# Antibody side chains against a Gracilimonas response regulator

An isoleucine on a helix, just past an acidic loop, marks this site on a response regulator from Gracilimonas. The binder is an antibody Fv. Every structure and outcome here comes from computer prediction, not from an assay.

Target: MMSSKPVILYIDDEHINLFLFGRLMDKYFEVLTASSGPEGLRKLDEHPEIKVVITDLRMPKMDGLEFVEKAKSKFNDRPYLILSGFEKSDEVKEAIDEGLVQEYIQKPYSSEVVANRILESIPS

Starting design: VH: QVQLVQSGAEVKKPGASVKVSCKASGYTFTNYYITWVRQAPGQGLEWMGWIIPEYGITNYAQRLQGRVTMTTDTSTSTAYMELRSLRSDDTAVYYCARMPLRSRAPPEEREVPWGQGTLVTVSS VL: DIQMTQSPSSLSASVGDRVTITCRASQSIDSYLNWYQQKPGKAPKLLISADNNRASGVPSRFSGSGSGTDFTLTISSLQPDDFATYYCQQRYSLQGTFGQGTKLEIK

Computed backbone of the complex, before any changes:
Amino acid sequence: MMSSKPVILYIDDEHINLFLFGRLMDKYFEVLTASSGPEGLRKLDEHPEIKVVITDLRMPKMDGLEFVEKAKSKFNDRPYLILSGFEKSDEVKEAIDEGLVQEYIQKPYSSEVVANRILESIPS
Amino acid sequence: QVQLVQSGAEVKKPGASVKVSCKASGYTFTNYYITWVRQAPGQGLEWMGWIIPEYGITNYAQRLQGRVTMTTDTSTSTAYMELRSLRSDDTAVYYCARMPLRSRAPPEEREVPWGQGTLVTVSS
Amino acid sequence: DIQMTQSPSSLSASVGDRVTITCRASQSIDSYLNWYQQKPGKAPKLLISADNNRASGVPSRFSGSGSGTDFTLTISSLQPDDFATYYCQQRYSLQGTFGQGTKLEIK
């Protein structure tokens, strides 16, 4: 681990999933959460120390891809990852190929695997 | 079909403890949590708390903090709810229910099966 | 905590009637609301899940509507099997609080 815990942002429209992610990742990161795409954008404005952004794919109104597109247009100096229980769609594959999304993490996985993937995404 | 089968009725004295079991079959623990709900005679439903079985992560109603413990045994697919320091107003039917972690899951994953209920009577 | 207030607390109706039951949240819960039916001596049964989705096997005469703070369960043509107590439950917050219930009785 680094000498201090990196700050990360997780976006998910389900508060139980925000709580769960925070509890599982707390020993690896300082976890900030948002319950919507717009709240996530506001958190990015407020917290320049965020090193990695992780979003759920399926969210109402602003889905994960739309969120990443908007967020990266303003905050392009950090990686954006998707965490999902669904298989990767063609749209998501294109987003990865174009460098919009750095990684798509599909369930099932352990919290240690997810944490390592997030750590590996932090630019040197 | 998912079935939740609860332990039988119990009669307790004030100050005692009760532990109600809820055995699940026909599903895995991923993507679900177990919620406990009680219903005093002639009264409505009262949320008590939940446990995410895969991780053992819990959340309890504030009124019950310090008196309730929810656990699971994944090897037997059984959830437990223990209520301590019983009072006469804890007399109720206690239910377990399986809740999807995601409200917007596919239709087949949105089912909310309930246990049959366990009557706990607290009297001197 | 988010308080859920149902109205009416009870009502009497006849077979064939259109019945509406309301549920109001003390703050916005988006559309994270479940409706349940409970008959005496039985566990609750899910009728409507989030986004007003009717649960599998629930007759089409049951429908949910609303979002934010104000929600309605409608039974378009009451049948004998529909006399029961109905509960709403919010799933927006970490507490899954219920409304106090609405008892639907035969007139």

Numbering is sequential along each chain. Antibody residues carry VH or VL, and all others belong to the target. Each variant is built from and compared with the current lead, initially the starting design.

## 1. CDR-H3 and CDR-L3

Would VH p.Leu101Asn + VL p.Tyr92Leu make a stronger or a weaker candidate?

Result: Far weaker, the prediction suggests. VH Leu101 grazes Glu14, Ile16 and Asn17, while VL Tyr92 rests against His15. The variant cannot be placed reliably, so either loss could be responsible.

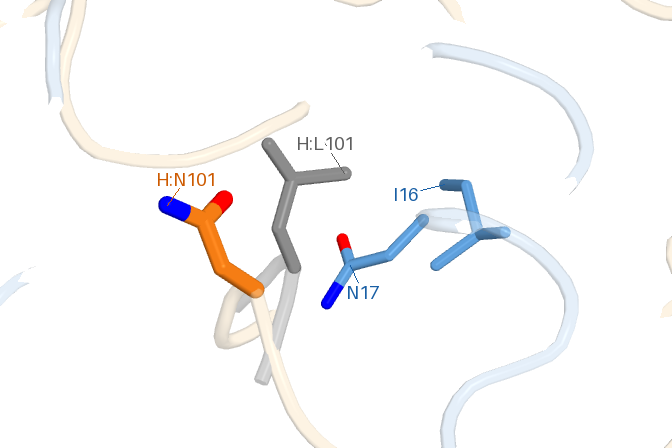
VH p.Leu101Asn near Ile16 and Asn17, with the old side chain gray, the new one orange and target residues blue. Each close-up shows one of several predicted models, with close polar atoms joined by dashes; the text counts only contacts that most of the models share.

## 2. CDR-H1 and CDR-H2

Would the antibody bind better or worse after VH p.Tyr33Phe + p.Tyr55Arg + p.Ile57Phe?

Result: Neither; predicted binding is similar. VH Phe33 still meets Ile16, and VH Phe57 extends beyond Phe19 and Arg23 to Leu20 and Leu24. VH Arg55 leaves Leu20, hydrogen-bonds to Ser111 and pairs with Glu112, but approaches positive Lys27. Gains and costs may cancel.

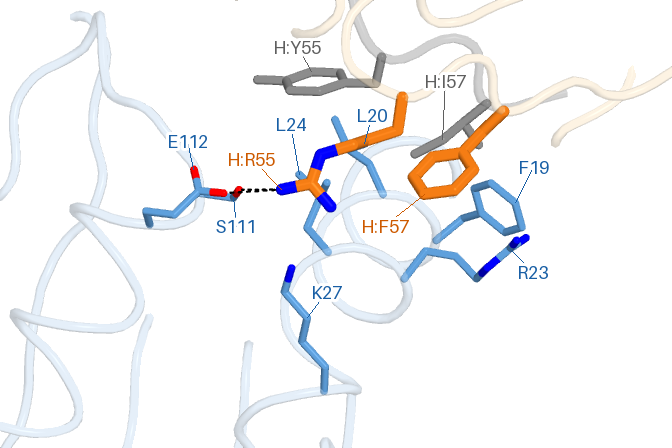
VH p.Ile57Phe + p.Tyr55Arg with Phe19, Leu20, Arg23, Leu24, Lys27 and Glu112.

## 3. CDR-H2 and CDR-H3

What is VH p.Tyr55Lys + p.Ser103Pro likely to do to binding?

Result: Diminish it greatly, by prediction. No dependable pose emerges. The swaps remove the VH Tyr55 ring from Leu20 and Leu24 and may disrupt the VH Ser103 backbone bond to Glu14, since proline lacks an amide hydrogen.

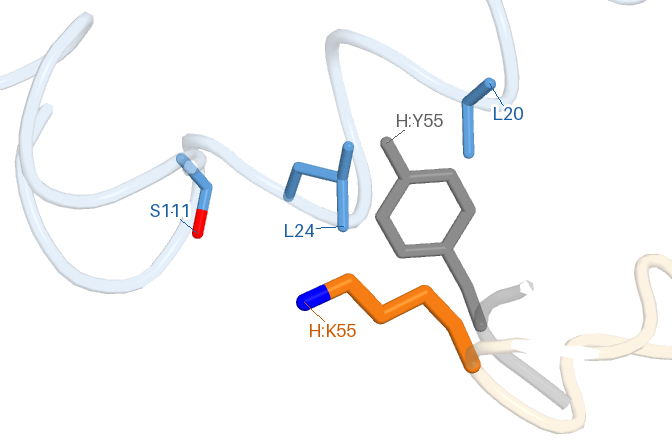
VH p.Tyr55Lys near Leu20, Leu24 and Ser111, with the variant laid onto the earlier pose.

## 4. CDR-H3

Would VH p.Met99Gln + p.Arg102Ser make a stronger or a weaker candidate?

Result: Stronger in the model, and it becomes the current lead. VH Arg102 forms salt bridges with Asp12 and Asp56 but lies near Lys107; serine merely brushes Glu14. Repulsion, or the cost of burying a charge, may outweigh those bridges. VH Tyr55 also gains a hydrogen bond to the Tyr109 backbone. VH 99 makes no lasting contact either way, but could contribute indirectly.

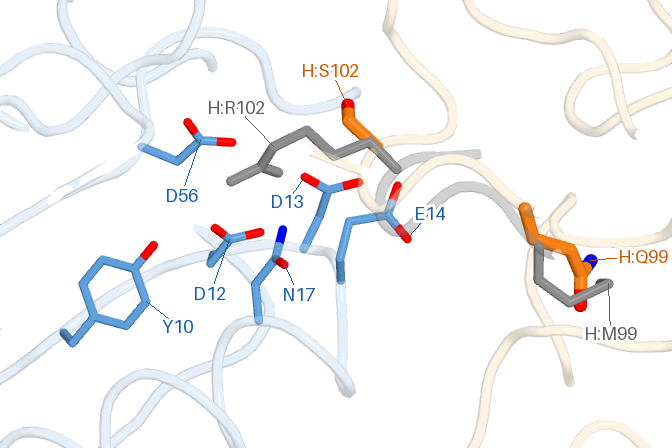
VH p.Arg102Ser + p.Met99Gln with Asp12, Asp13, Glu14 and Asp56.

## 5. CDR-H2, CDR-H3 and CDR-L3

Would binding be better or worse after VH p.Thr58His + p.Ser103Thr + VL p.Tyr92Trp?

Result: Neither; it is expected to be similar. VH Thr103 keeps a hydroxyl and the hydrogen bonds to Glu14. VL Trp92 still lays a ring against His15, and VH 58 remains marginal beside Phe19.

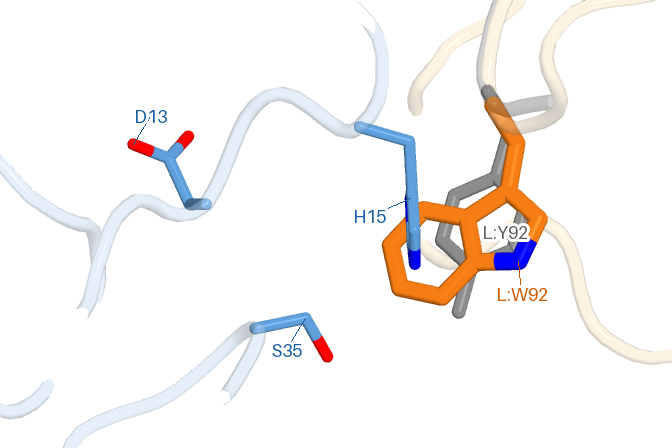
VL p.Tyr92Trp with Asp13, His15 and Ser35.

## 6. CDR-H1 and CDR-H3

What is VH p.Tyr33Asp + p.Ser102Lys likely to do to binding?

Result: Sharply diminish predicted binding. VH Asp33 loses the ring's contact with Ile16, a greasy partner ill suited to a carboxylate. The antibody adopts a different pose, with VH Lys102 at Glu120 and Ile122.

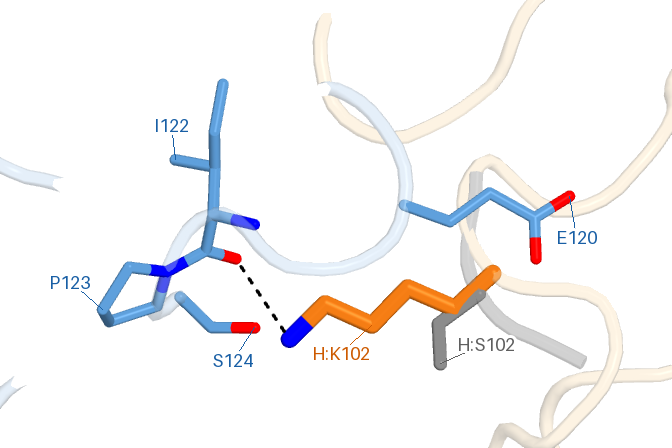
VH p.Ser102Lys near Glu120 and Ile122, with the old binder laid onto the new pose.

## 7. CDR-H3 and CDR-L1

Would VH p.Ser102Lys + p.Arg104Tyr + VL p.Tyr32Asp make a stronger or a weaker candidate?

Result: Weaker, as modelled. VH Lys102 pairs with Asp12, Asp13 and Asp56, but VH Tyr104, though still against Arg58 and Pro60, forfeits arginine's salt bridge to Asp13. VL Asp32 trades a hydrogen bond to Asp13 for a like charge near Glu14. Those costs may dominate.

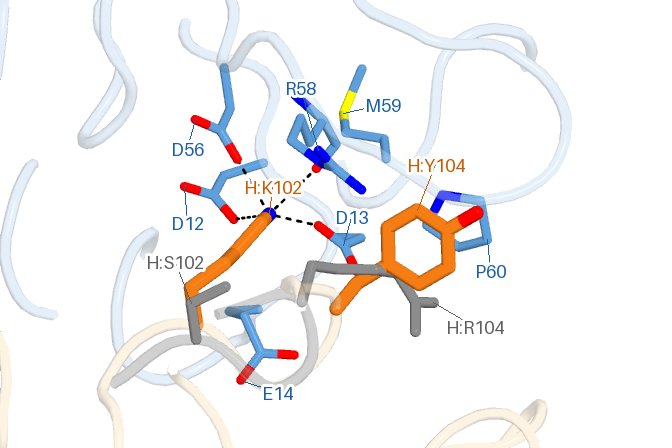
VH p.Arg104Tyr + p.Ser102Lys with Asp12, Asp13, Asp56, Arg58 and Pro60.

## 8. CDR-H2 and CDR-L3

Would binding be better or worse after VH p.Tyr55Gly + VL p.Tyr92Pro?

Result: Much worse, according to the prediction. VH Gly55 abandons Leu20, Leu24 and Tyr109, and VL Pro92 holds His15 only through a backbone hydrogen bond. Losing both rings probably outweighs VH Ile57's new contacts with Leu20 and Arg23.

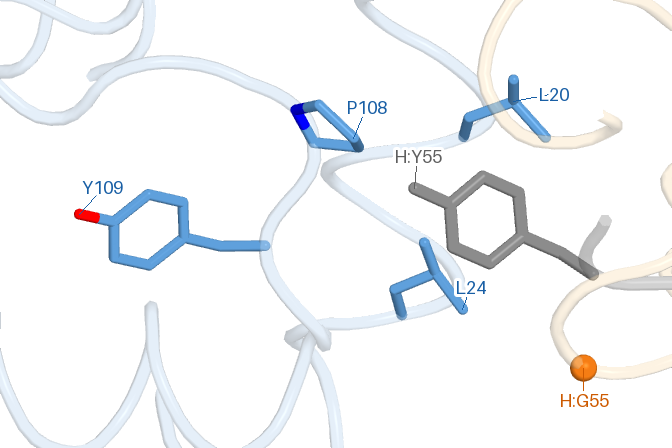
VH p.Tyr55Gly with Leu20, Leu24, Pro108 and Tyr109.

## 9. CDR-H2, CDR-H3 and CDR-L1

What is VH p.Glu54Phe + p.Ala105Gly + VL p.Tyr32Phe likely to do to binding?

Result: Enhance predicted binding, making this the current lead. VH Phe54 settles against nonpolar Pro108, which glutamate scarcely reaches. VL Phe32 exchanges the hydrogen bond to Asp13 for close contact with Asp13 and Glu14, while VH 105 stays peripheral to Phe86. Better packing is a plausible cause, though no swap is isolated.

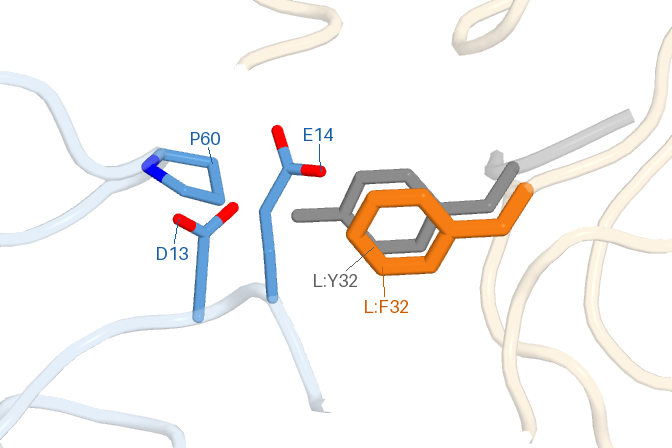
VL p.Tyr32Phe with Asp13, Glu14 and Pro60.

## 10. CDR-H3 and CDR-L2

Would VH p.Glu109Arg + VL p.Asn53Thr make a stronger or a weaker candidate?

Result: Neither; the model finds it equivalent. VH Arg109 lies against Phe86, which glutamate only skims, and hydrogen-bonds to the Gly85 backbone. VL 53 stays clear of the target. The contacts do not explain the lack of gain.

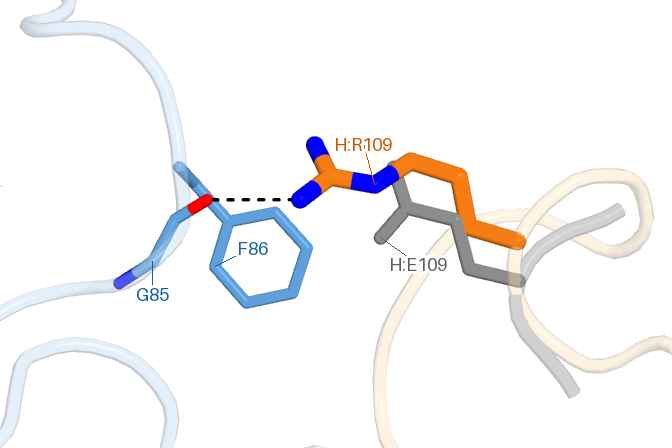
VH p.Glu109Arg with Gly85 and Phe86.

## 11. CDR-H2 and CDR-H3

Would binding be better or worse after VH p.Ile52Asn + p.Phe54Glu + p.Ser103Leu?

Result: Predicted to be far worse, with no trustworthy pose. Polar side chains replace the hydrophobic ones facing Ile16, Leu20 and Pro108, and VH Leu103 has no hydroxyl for Glu14. Any of these mismatches could matter.

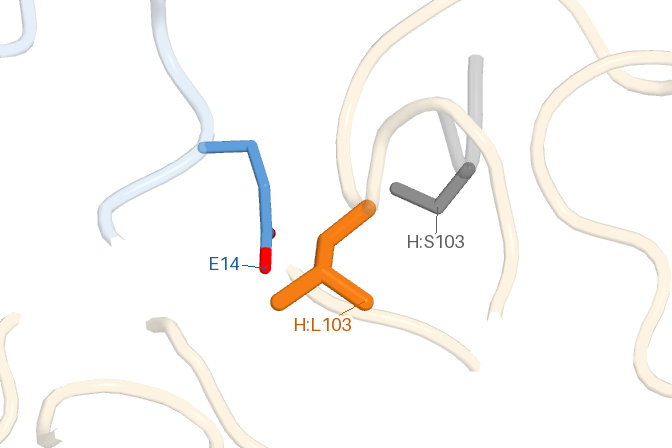
VH p.Ser103Leu near Glu14.

## 12. CDR-H2 and CDR-H3

What is VH p.Tyr55Trp + p.Ser103Gly likely to do to binding?

Result: Diminish it, in the model. VH Trp55 keeps tyrosine's contacts and adds packing against Pro108 and Tyr109. VH Gly103 loses the side-chain bond to Glu14, although VH Ser102 gains one. The missing hydroxyl or a looser loop may be the cost, but tryptophan's bulk cannot be excluded.

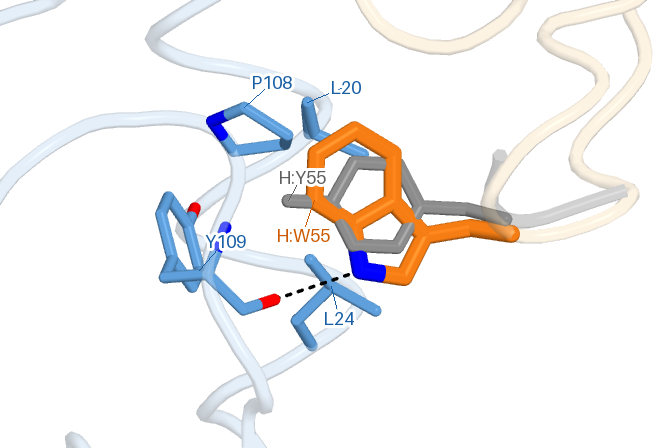
VH p.Tyr55Trp with Leu20, Leu24, Pro108 and Tyr109.

## 13. CDR-H3 and CDR-L1

Would VH p.Leu101Pro + VL p.Phe32Val make a stronger or a weaker candidate?

Result: Neither; it is computed to be about equal. VH Pro101 leaves Ile16 but keeps the backbone bond to Asn17, and VL Val32 withdraws from Asp13 and Glu14. New contacts, VH Tyr33 with Asn17 and VH Glu109 with Phe86, may compensate.

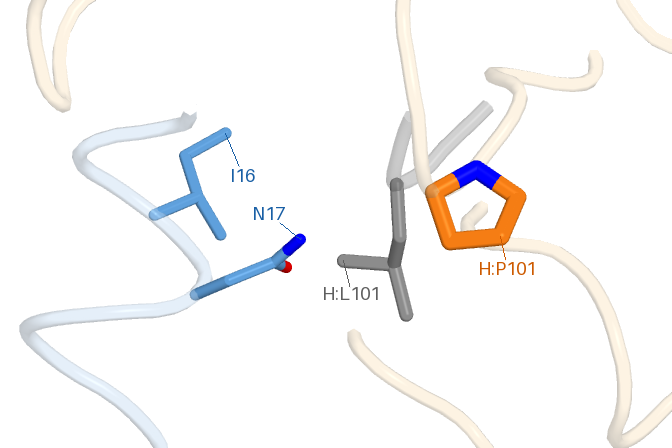
VH p.Leu101Pro with Ile16 and Asn17.

## 14. CDR-H3 and CDR-L1

Would binding be better or worse after VH p.Glu109Arg + VL p.Ser31Asp?

Result: Better, by prediction, and this becomes the current lead. VH Arg109 again engages Gly85 and Phe86, and VH Arg104 gains packing against Arg58. VL 31 has no stable contact before or after. The same arginine brings no gain in variant 10, so the accompanying VL swap seems to matter, perhaps indirectly.

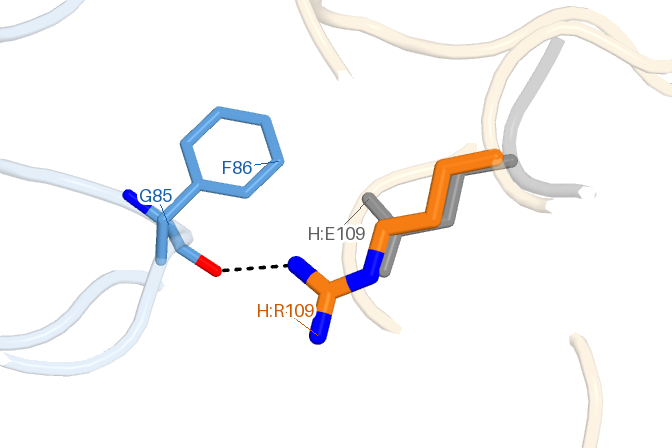
VH p.Glu109Arg beside Gly85 and Phe86.

## 15. CDR-H2

What is VH p.Trp50Phe + p.Ile52Ser likely to do to binding?

Result: Greatly diminish modelled binding. VH Phe50 keeps Ile16 but loses Phe19, and VH Ser52 reaches neither Ile16 nor Leu20. The smaller side chains probably leave this hydrophobic helix face poorly covered.

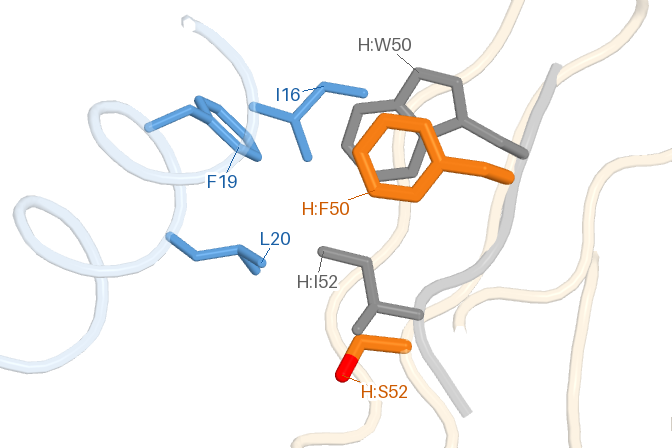
VH p.Trp50Phe + p.Ile52Ser with Ile16, Phe19 and Leu20.

## 16. CDR-H2 and CDR-H3

Would VH p.Tyr55Phe + p.Arg104Ile + p.Arg109Ile make a stronger or a weaker candidate?

Result: Weaker, the prediction indicates. All three keep packing, but VH 55 loses its hydrogen bond to Tyr109, VH 104 its bonds to Asp13 and Arg58, and VH 109 its bond to Gly85. Nonpolar contact alone seems a poor substitute.

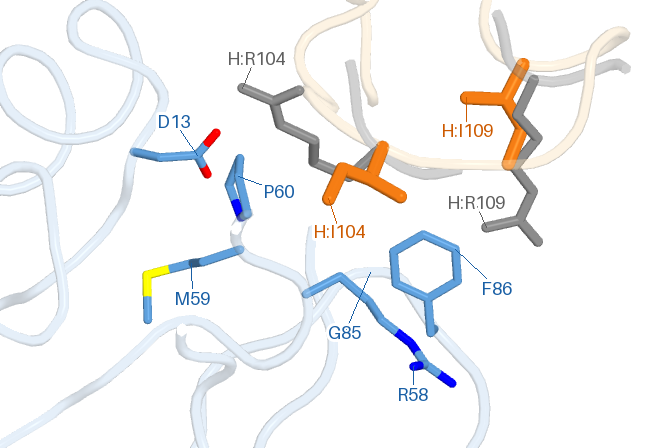
VH p.Arg104Ile + p.Arg109Ile with Asp13, Arg58, Pro60, Gly85 and Phe86.

## The best design

Variant 14 is the best overall, with a confidently modelled interface and far better predicted binding than the start. It carries VH p.Glu54Phe + p.Met99Gln + p.Arg102Ser + p.Ala105Gly + p.Glu109Arg and VL p.Ser31Asp + p.Tyr32Phe.

Final design: VH: QVQLVQSGAEVKKPGASVKVSCKASGYTFTNYYITWVRQAPGQGLEWMGWIIPFYGITNYAQRLQGRVTMTTDTSTSTAYMELRSLRSDDTAVYYCARQPLSSRGPPERREVPWGQGTLVTVSS VL: DIQMTQSPSSLSASVGDRVTITCRASQSIDDFLNWYQQKPGKAPKLLISADNNRASGVPSRFSGSGSGTDFTLTISSLQPDDFATYYCQQRYSLQGTFGQGTKLEIK

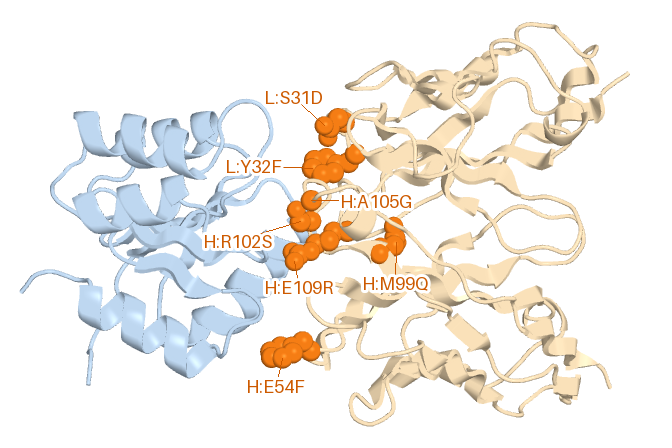
The final complex, with the target pale blue, the binder pale orange and side chains that differ from the start as orange spheres.

## What this target wants

The predictions favor large hydrophobic side chains over Ile16, Phe19, Leu20 and Leu24: VH Tyr33, Trp50, Ile52 and Tyr55, supported by VH Ile57 and VL Leu94. They also favor rings at VH 54 for Pro108 and VL 92 for His15.

Along the loops, they favor a small residue at VH 102, a hydroxyl at VH 103 for Glu14, and arginine at VH 104 for Asp13. VL Arg91 pairs with Glu14, and VH Arg109 suits Gly85 and Phe86, at least alongside VL Asp31.

They disfavor shrinking the hydrophobic core, placing acids beside Ile16 or Glu14, and stripping out hydrogen-bonding groups. Salt bridges from VH 102 bring no evident benefit. Because every variant combines swaps, each single-position preference remains an inference.